Interviewer: Which surface of the target, a helix-turn-helix domain protein from Lacipirellula limnantheis, does this minibinder cover?

Designer: Mainly a helical face with an exposed tyrosine and small nonpolar side chains, plus neighbouring strands and loops rich in lysine and arginine. All structures and binding effects here are computed, not measured.

Interviewer: The target sequence is: MAVKITSDEIRELLQGSEYPPILRADEAAELLRVPLKTLYVWVASGRLSRCFTKQGKRLLFSRDRLVHAIFNGKEK

The starting binder, our first working design, is: SERVIARILDFAERRARREGATRAFEAMKHNADMIEFLSRLGRRALREVERDPGRAEAIYERAGNELFDHMLRNMPEEVARSRREEGGAAANQ

Predicted structure:
């Protein structure tokens, strides 16, 4: 298994960033540089299944898992 | 699948614009229950299009209307607020 970026590297990359470790949907879309609609499509289609959880009626996203998915999740 | 979801959302958004519910539609994108419903609609629509590709746009439109109707049932206060604010704005000239 080839991991392109480690958890420690992600923490170092994001250290000091304005993005908190738990994101609302709008913040997640901004982090990924995509429209909110695009993020919603990705979530509904199952692309980012390990990057978010439901809290009541809200979606909460893991900042670090989103970054991991962008760098490493394209290994389909 | 992503294309199917996007088309369903396009049709639901068009209806929201026609009915003065665009603020409610934007709020829907943050609602986890609505996303679960959209996922089910997407899977169903994909199967229907595979069986009848010539009716793809009609299938997406029906699914978009179902999504909008589900929003009406699950977010009634947001829809009512949206309609009042957007309907009032349209009446002002």
């Amino acid at each position: 298994m080839a991991v392109k970026i480690t958890s420690d590297e992600i923490r170092e990359l994001l250290q000091g960033s304005e993005y908190p470790p738990i994101l609302r949907a709008d913040e997640a879309a901004e982090l990924l540089r995509v429209p909110l609609k695009t993020l919603y499509v990705w979530v509904a289609s199952g692309r980012l299944s390990r990057c978010f959880t439901k809290q009541g009626k809200r979606l909460l996203f893991s900042r670090d898992r989103l970054v991991h998915a962008i760098f490493n999740g394209k290994e389909k | 699948s992503e294309r199917v979801i996007a088309r369903i959302l396009d049709f639901a958004e068009r209806r929201a614009r026609r009915e003065g519910a665009t603020r409610a539609f934007e709020a829907m994108k943050h609602n986890a229950d609505m996303i679960e419903f959209l996922s089910r609609l997407g899977r169903r629509a994909l199967r229907e299009v595979e069986r009848d590709p010539g009716r793809a746009e009609a299938i997406y439109e029906r699914a978009g209307n179902e999504l909008f109707d589900h929003m009406l049932r699950n977010m009634p206060e947001e829809v009512a607020r949206s309609r009042r604010e957007e309907g009032g704005a349209a009446a002002n000239q």

The first candidate is L9→E + E36→Y. Binder L9 rests against target K37 and Y40, and binder E36 forms a salt bridge with target K54. Does predicted affinity improve?

Designer: No, it is poorer, and no reliable binding arrangement emerges. Putting a charge beside the tyrosine ring and removing a salt bridge could both be costly.

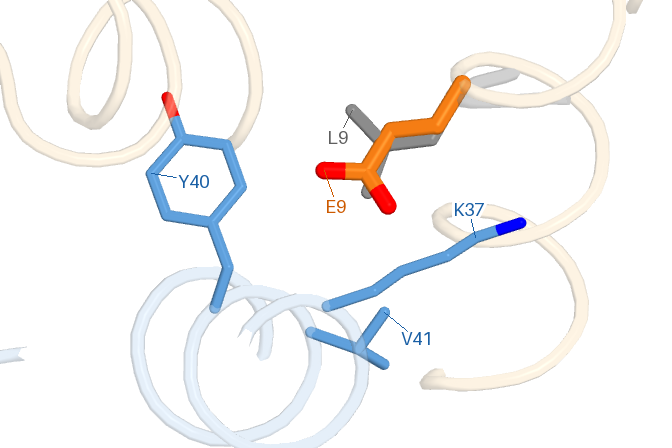
L9→E overlaid on the earlier pose near target K37, Y40 and V41, with the old side chain gray, the new one orange and target residues blue. Only one of the repeated predictions is pictured each time, with dashes for its possible hydrogen bonds; the description keeps to bonds found in a majority of the models.

Interviewer: Next is L9→Y + S39→I. Binder S39 hydrogen-bonds to the backbone of target A44. Is predicted affinity enhanced?

Designer: No, diminished, with the binder's placement uncertain. Tyrosine may fit the leucine's spot poorly, and isoleucine cannot make serine's hydrogen bond.

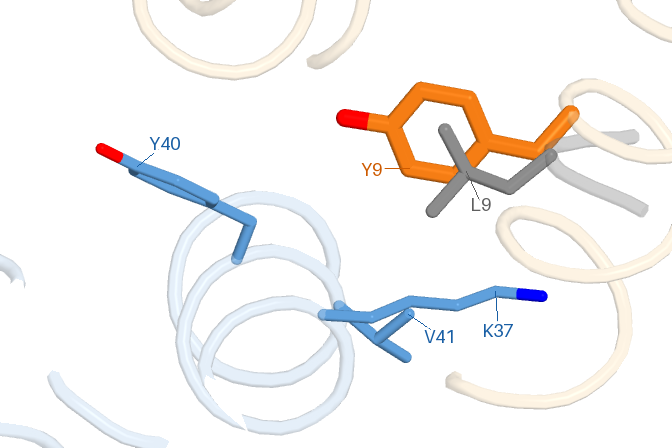
L9→Y with target K37, Y40 and V41.

Interviewer: Take L9→E + I35→H + E36→I. Binder I35 touches target Y40, V43 and A44, and its backbone hydrogen-bonds to Y40. A weaker or stronger partner?

Designer: Weaker, the prediction suggests, again without a dependable pose. All three candidates replace L9, hinting that it matters, though it never changes alone.

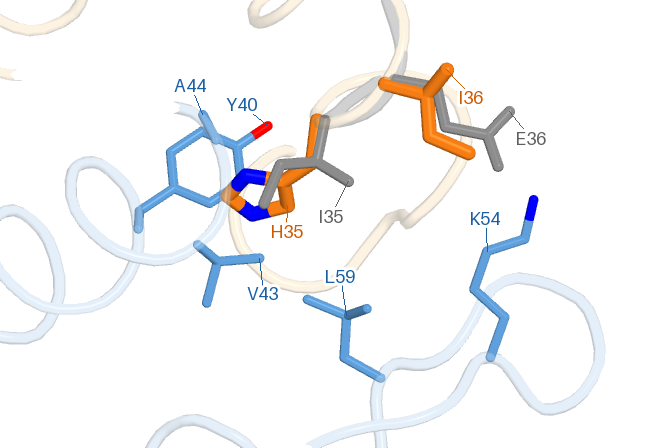
I35→H + E36→I overlaid on the earlier pose near target Y40, V43, A44, K54 and L59.

Interviewer: What about A6→L + S39→A? Binder A6 only grazes target K37 and V41. Is this predicted to bind more strongly?

Designer: Yes, and it becomes the working design. L6 settles against target V41 and A39 against target A44. That nonpolar contact may outweigh the losses: serine's hydrogen bond, the links from binder L9 and D10 to target K37, and binder L38's contact with target Y40.

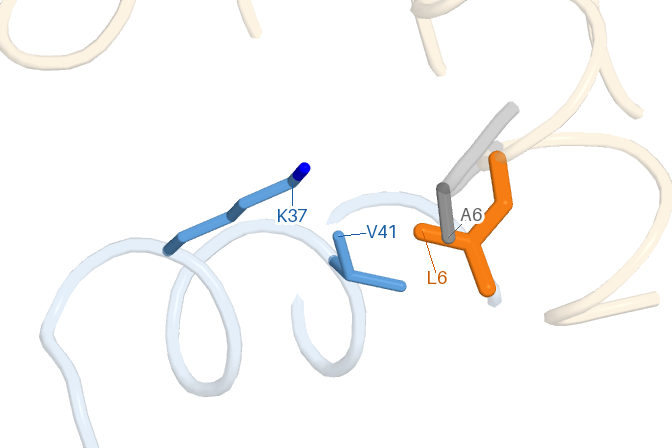
A6→L with target K37 and V41.

Interviewer: Now I5→T + L6→F + A39→I, where binder I5 lies across target V41, A44 and S45. Beneficial, detrimental or neutral?

Designer: Strongly detrimental in the prediction, with no settled pose. Threonine offers less nonpolar surface, while the larger residues may crowd the target helix.

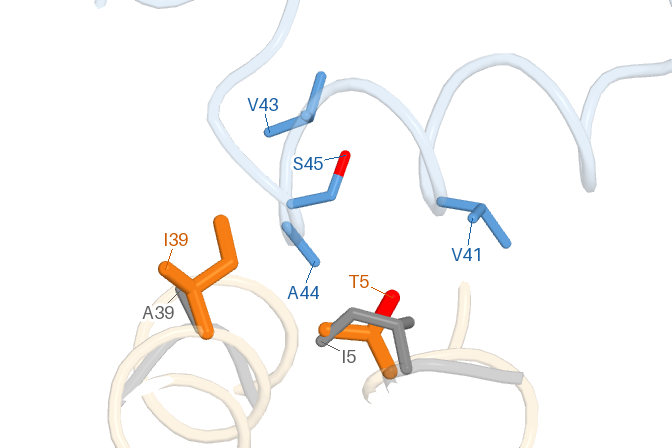
I5→T + A39→I overlaid on the earlier pose near target V41, V43, A44 and S45.

Interviewer: Consider A32→Y + A39→E. Binder A32 nestles among target K54, K57, R58 and L59, pairing backbones with K57. Is better affinity expected?

Designer: No, far poorer, and the model cannot place the binder with confidence. Tyrosine may be too large so near the target backbone, and glutamate brings a charge beside nonpolar target A44.

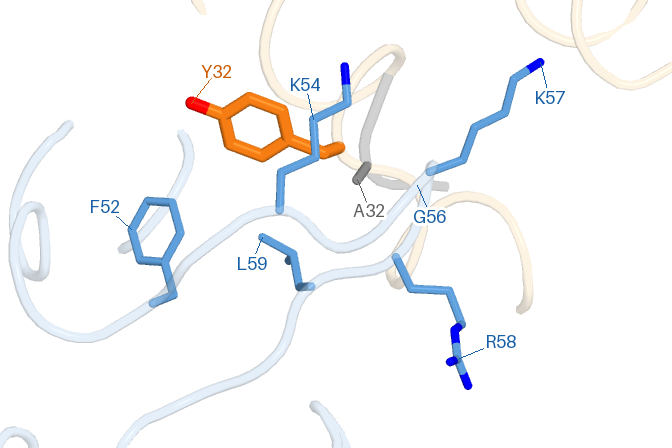
A32→Y with target F52, K54, G56, K57, R58 and L59.

Interviewer: E36→D + L38→M alters the salt bridge to target K54 and a contact with target A44. Does computed affinity rise?

Designer: No, it falls. M38 still meets A44 and binder I35 gains target L59, but D36 hardly reaches K54. Aspartate's shorter reach is a plausible cause.

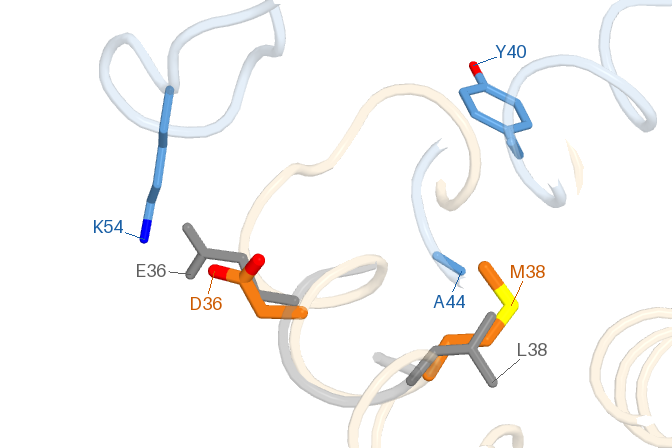
L38→M + E36→D with target Y40, A44 and K54.

Interviewer: Then comes L6→A + K29→M + L72→E. Binder L6 touches target V41, K29 touches target Y40, and L72 has no lasting target contact. Weaker or stronger?

Designer: Stronger, by prediction, so all three carry forward. M29 spreads over target L36, K37 and Y40, while A6 just brushes V41 and E72 stays off the interface. Binder L9 regains target K37, and binder D10 and E13 form salt bridges to it, although binder E36 loses its bridge and A32 some contact. Removing a positive charge near K37 may help, but that substitution isn't isolated.

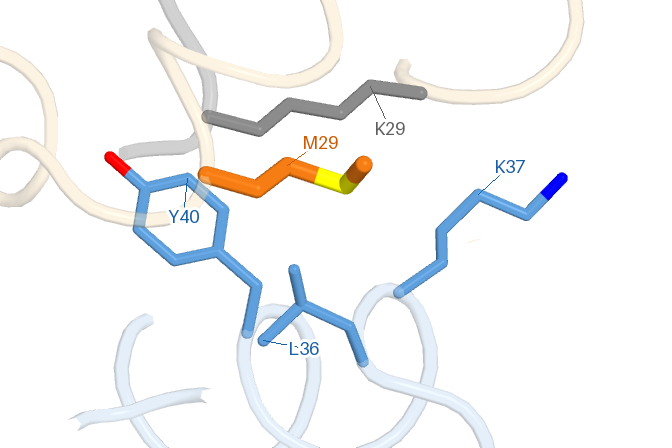
K29→M with target L36, K37 and Y40.

Interviewer: In M28→L + N31→Y, both original residues hydrogen-bond to target Y40 through their backbones. Is a stronger binder predicted?

Designer: No, a much weaker one, lacking a trustworthy pose. Even backbone bonds depend on local shape, which these side chains may disturb.

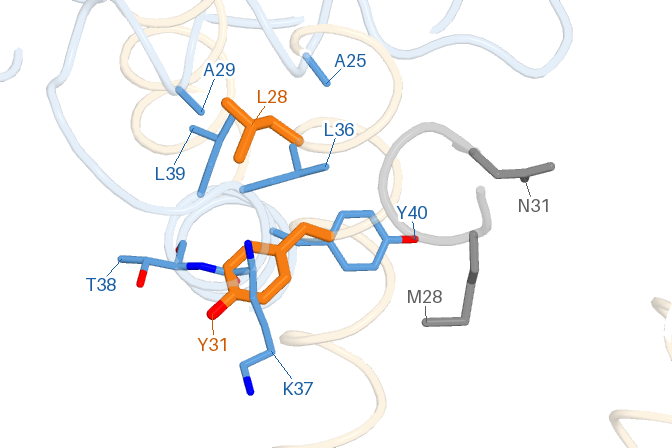
N31→Y + M28→L overlaid on the earlier pose near target A25, A29 and L36 through Y40.

Interviewer: How would you label I35→A + A39→S? Binder I35 now touches target Y40, V43 and L59, while A39 only skims target A44.

Designer: Highly beneficial, as computed, making this the working design. A35 lies against Y40 and hydrogen-bonds to it through the backbone, and S39 recovers its bond to the A44 backbone. The smaller side chain may let the binder's third helix seat better, though the pair shares the credit.

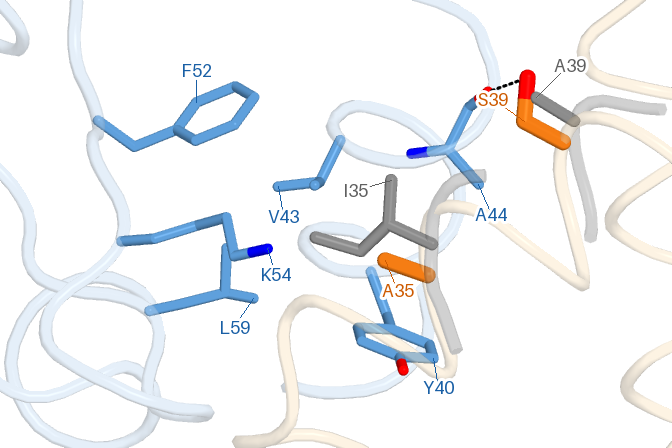
I35→A + A39→S with target Y40, V43, A44, F52, K54 and L59.

Interviewer: Next, E2→F + E13→D. Binder E2 touches target V41 and pairs with target R47, and E13 pairs with target K37. Any better in predicted affinity?

Designer: No, about equal, so the working design stands. F2 trades the salt bridge for contact with target W42, keeping V41, and D13 still pairs with K37. The gain and loss may cancel.

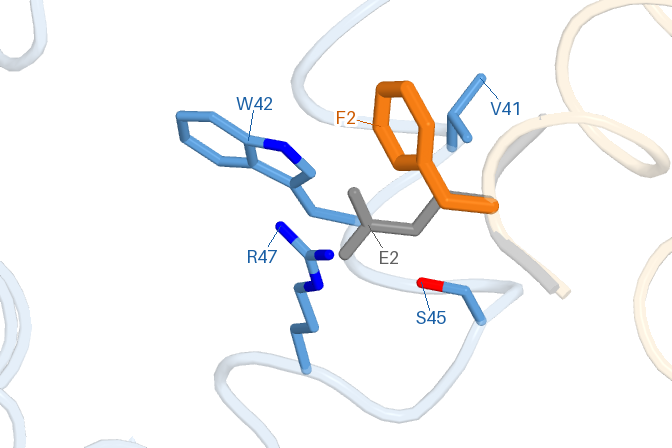
E2→F with target V41, W42, S45 and R47.

Interviewer: I5→R + N31→F changes the residue covering target V41, A44 and S45, and the loop residue bonded to target Y40. Is modelled affinity enhanced?

Designer: No, sharply diminished, and no convincing complex forms. Arginine puts a charge on a largely nonpolar patch, and an aromatic ring may not fit the loop.

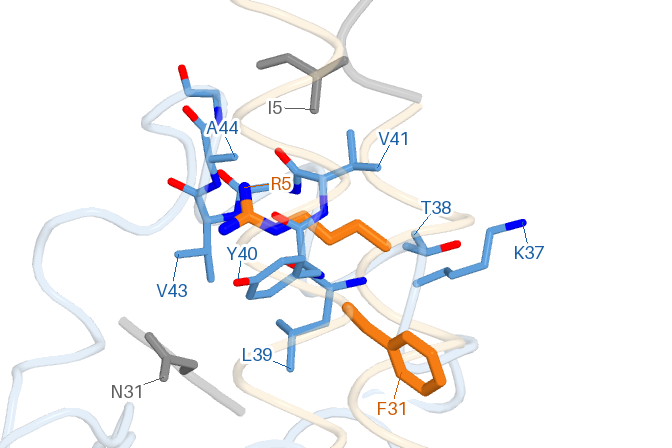
N31→F + I5→R overlaid on the earlier pose near target K37 through S45.

Interviewer: And A6→Y + N31→S + A32→Q? Binder A6 now touches target V41, N31 bonds to target Y40, and A32 sits against target K54 and L59. Weaker or stronger?

Designer: It is predicted to be weaker. Yet Y6 adds a hydrogen bond to target T38, Q32 reaches target F52, and the backbone bonds at 31 and 32 survive. The contacts don't explain the decline.

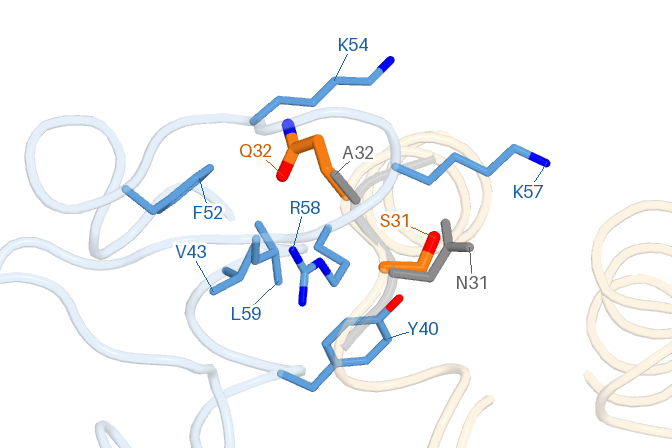
A32→Q + N31→S with target Y40, V43, F52, K54, K57, R58 and L59.

Interviewer: Take M28→F + M34→F + R40→L. Binder M28 bonds to target Y40, M34 grazes it, and binder R40 makes no consistent contact. Would you expect stronger binding?

Designer: No, far weaker in the model. F34 meets Y40 and L40 stays clear, but F28 loses its bond, which shifts to binder M29. M29 leaves target L36 and K37, and binder L9 leaves Y40. Despite added contact at binder A32, the fit around the tyrosine seems disrupted.

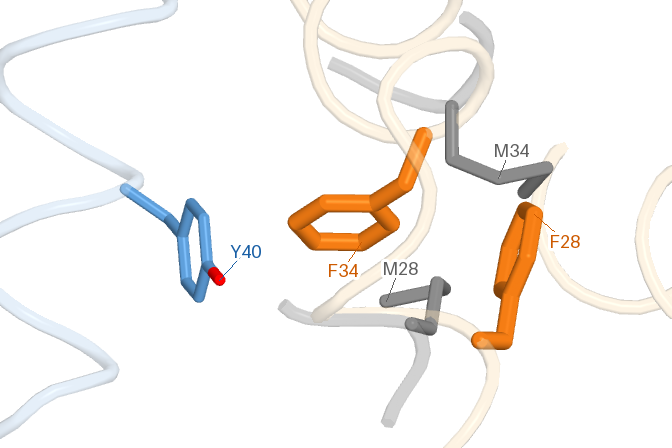
M34→F + M28→F with target Y40.

Interviewer: What label suits A6→K + M34→I, replacing a contact with target V41 and a glancing one with target Y40?

Designer: Neutral, by prediction, and it isn't kept. K6 sits near the like charge of target K37, and I34 remains marginal. Both positions seem to have some latitude.

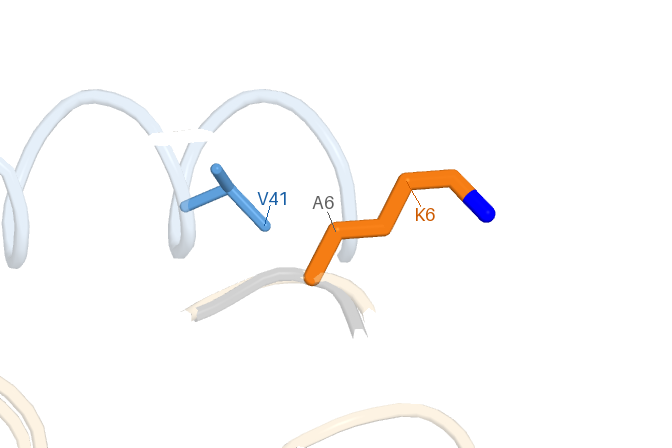
A6→K with target V41.

Interviewer: A32→E + M34→W changes the alanine beside target K54 and L59, along with that same methionine. Is computed affinity better?

Designer: No, much poorer, with no clear docking position. Nearby lysines might seem to invite glutamate, but space may matter more here. The bulky tryptophan could also be responsible.

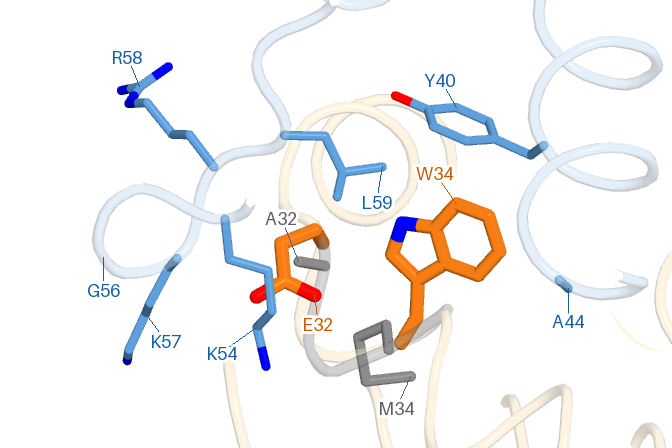
A32→E + M34→W with target Y40, A44, K54 and G56 through L59.

Interviewer: Now D33→E + A35→T + S39→T. Binder D33 forms a salt bridge with target K54, A35 meets target Y40, and S39 bonds to target A44. Enhanced affinity?

Designer: No, the prediction is greatly diminished. E33 touches target K57 and loses the bridge. T35 adds target V43 and A44, and T39 keeps its hydrogen bond, but binder N31 loses its bond to Y40. Slightly larger side chains may together push the helix out of position.

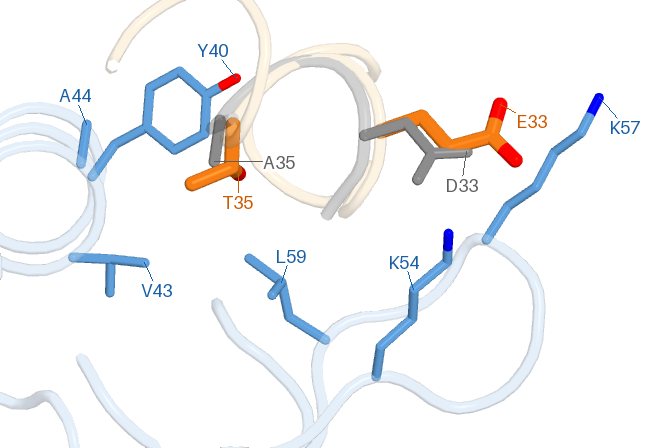
A35→T + D33→E with target Y40, V43, A44, K54, K57 and L59.

Interviewer: M34→A + S39→K replaces the faint contact with target Y40 and the hydrogen bond to target A44. A weaker or stronger partner?

Designer: Neither, as predicted, so nothing carries forward. A34 stays peripheral, and K39 lies against A44 without the bond. Serine's hydroxyl therefore looks dispensable.

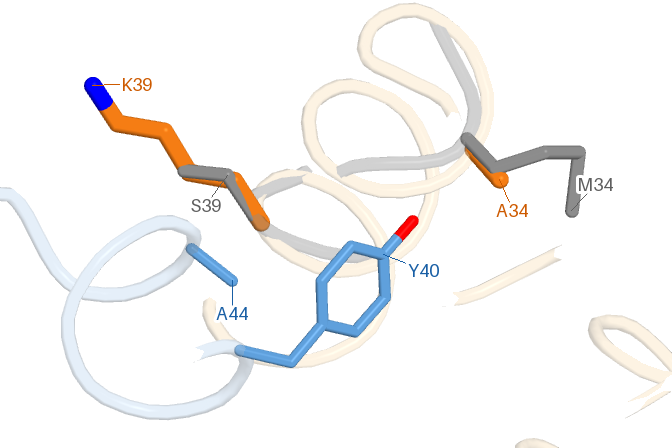
S39→K + M34→A with target Y40 and A44.

Interviewer: Consider E26→I + A35→I, where binder E26 touches target L36 and A35 sits against target Y40. Is it a stronger binder in the model?

Designer: No, weaker. I26 loses contact, and I35 touches target Y40 and A44 without the backbone bond. Binder E2 and H30 gain contacts, but L9 and M28 lose target Y40, and M29 loses target L36. This fits a preference for alanine at 35, without isolating it.

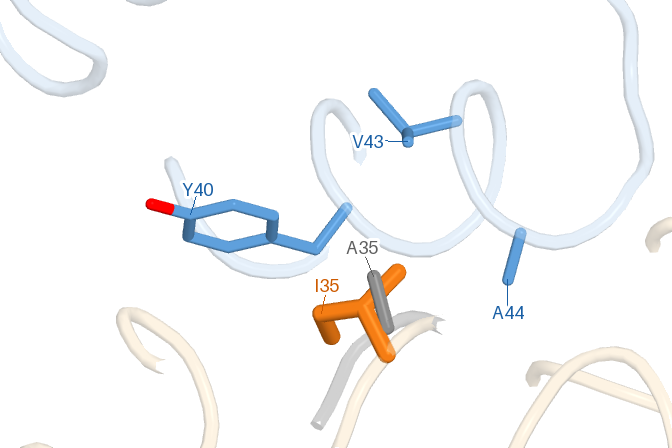
A35→I with target Y40, V43 and A44.

Interviewer: Which design comes out best overall?

Designer: The one carrying K29→M + I35→A + L72→E, predicted to bind far better than the start, with a confidently modelled interface. Its sequence is: SERVIARILDFAERRARREGATRAFEAMMHNADMAEFLSRLGRRALREVERDPGRAEAIYERAGNELFDHMERNMPEEVARSRREEGGAAANQ

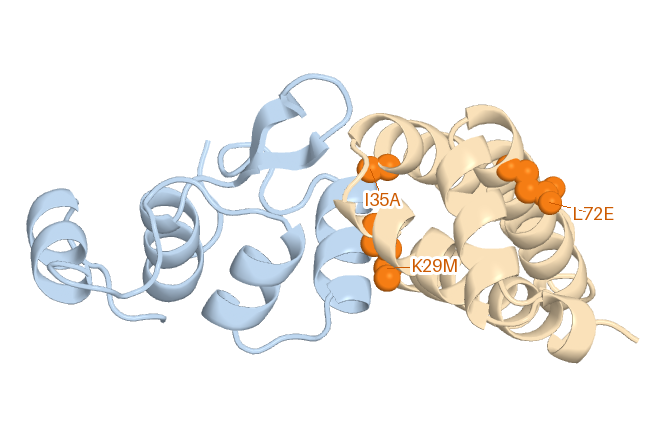
The final complex, with the target pale blue, the binder pale orange and side chains that differ from the start as orange spheres.

Interviewer: So what does this target want from a binder?

Designer: The predictions favor a close fit around target Y40, with backbone hydrogen bonds from binder M28, N31 and A35 and nonpolar contact from L9, M29 and L38. They favor isoleucine at binder position 5 over target V41 and A44, and alanine at 32 and 35, where the binder appears to approach closely. Acidic side chains suit the basic rim, with binder D10 and E13 facing target K37, and D33 facing target K54. Binder positions 2, 6, 34 and 39 accept some variety.

They disfavor bulk at 31, 32 and 35, polar replacements at 5 and 9, and replacing M28, although these lessons all come from combined substitutions. Added contacts seem worth little when they unsettle the fit around the tyrosine.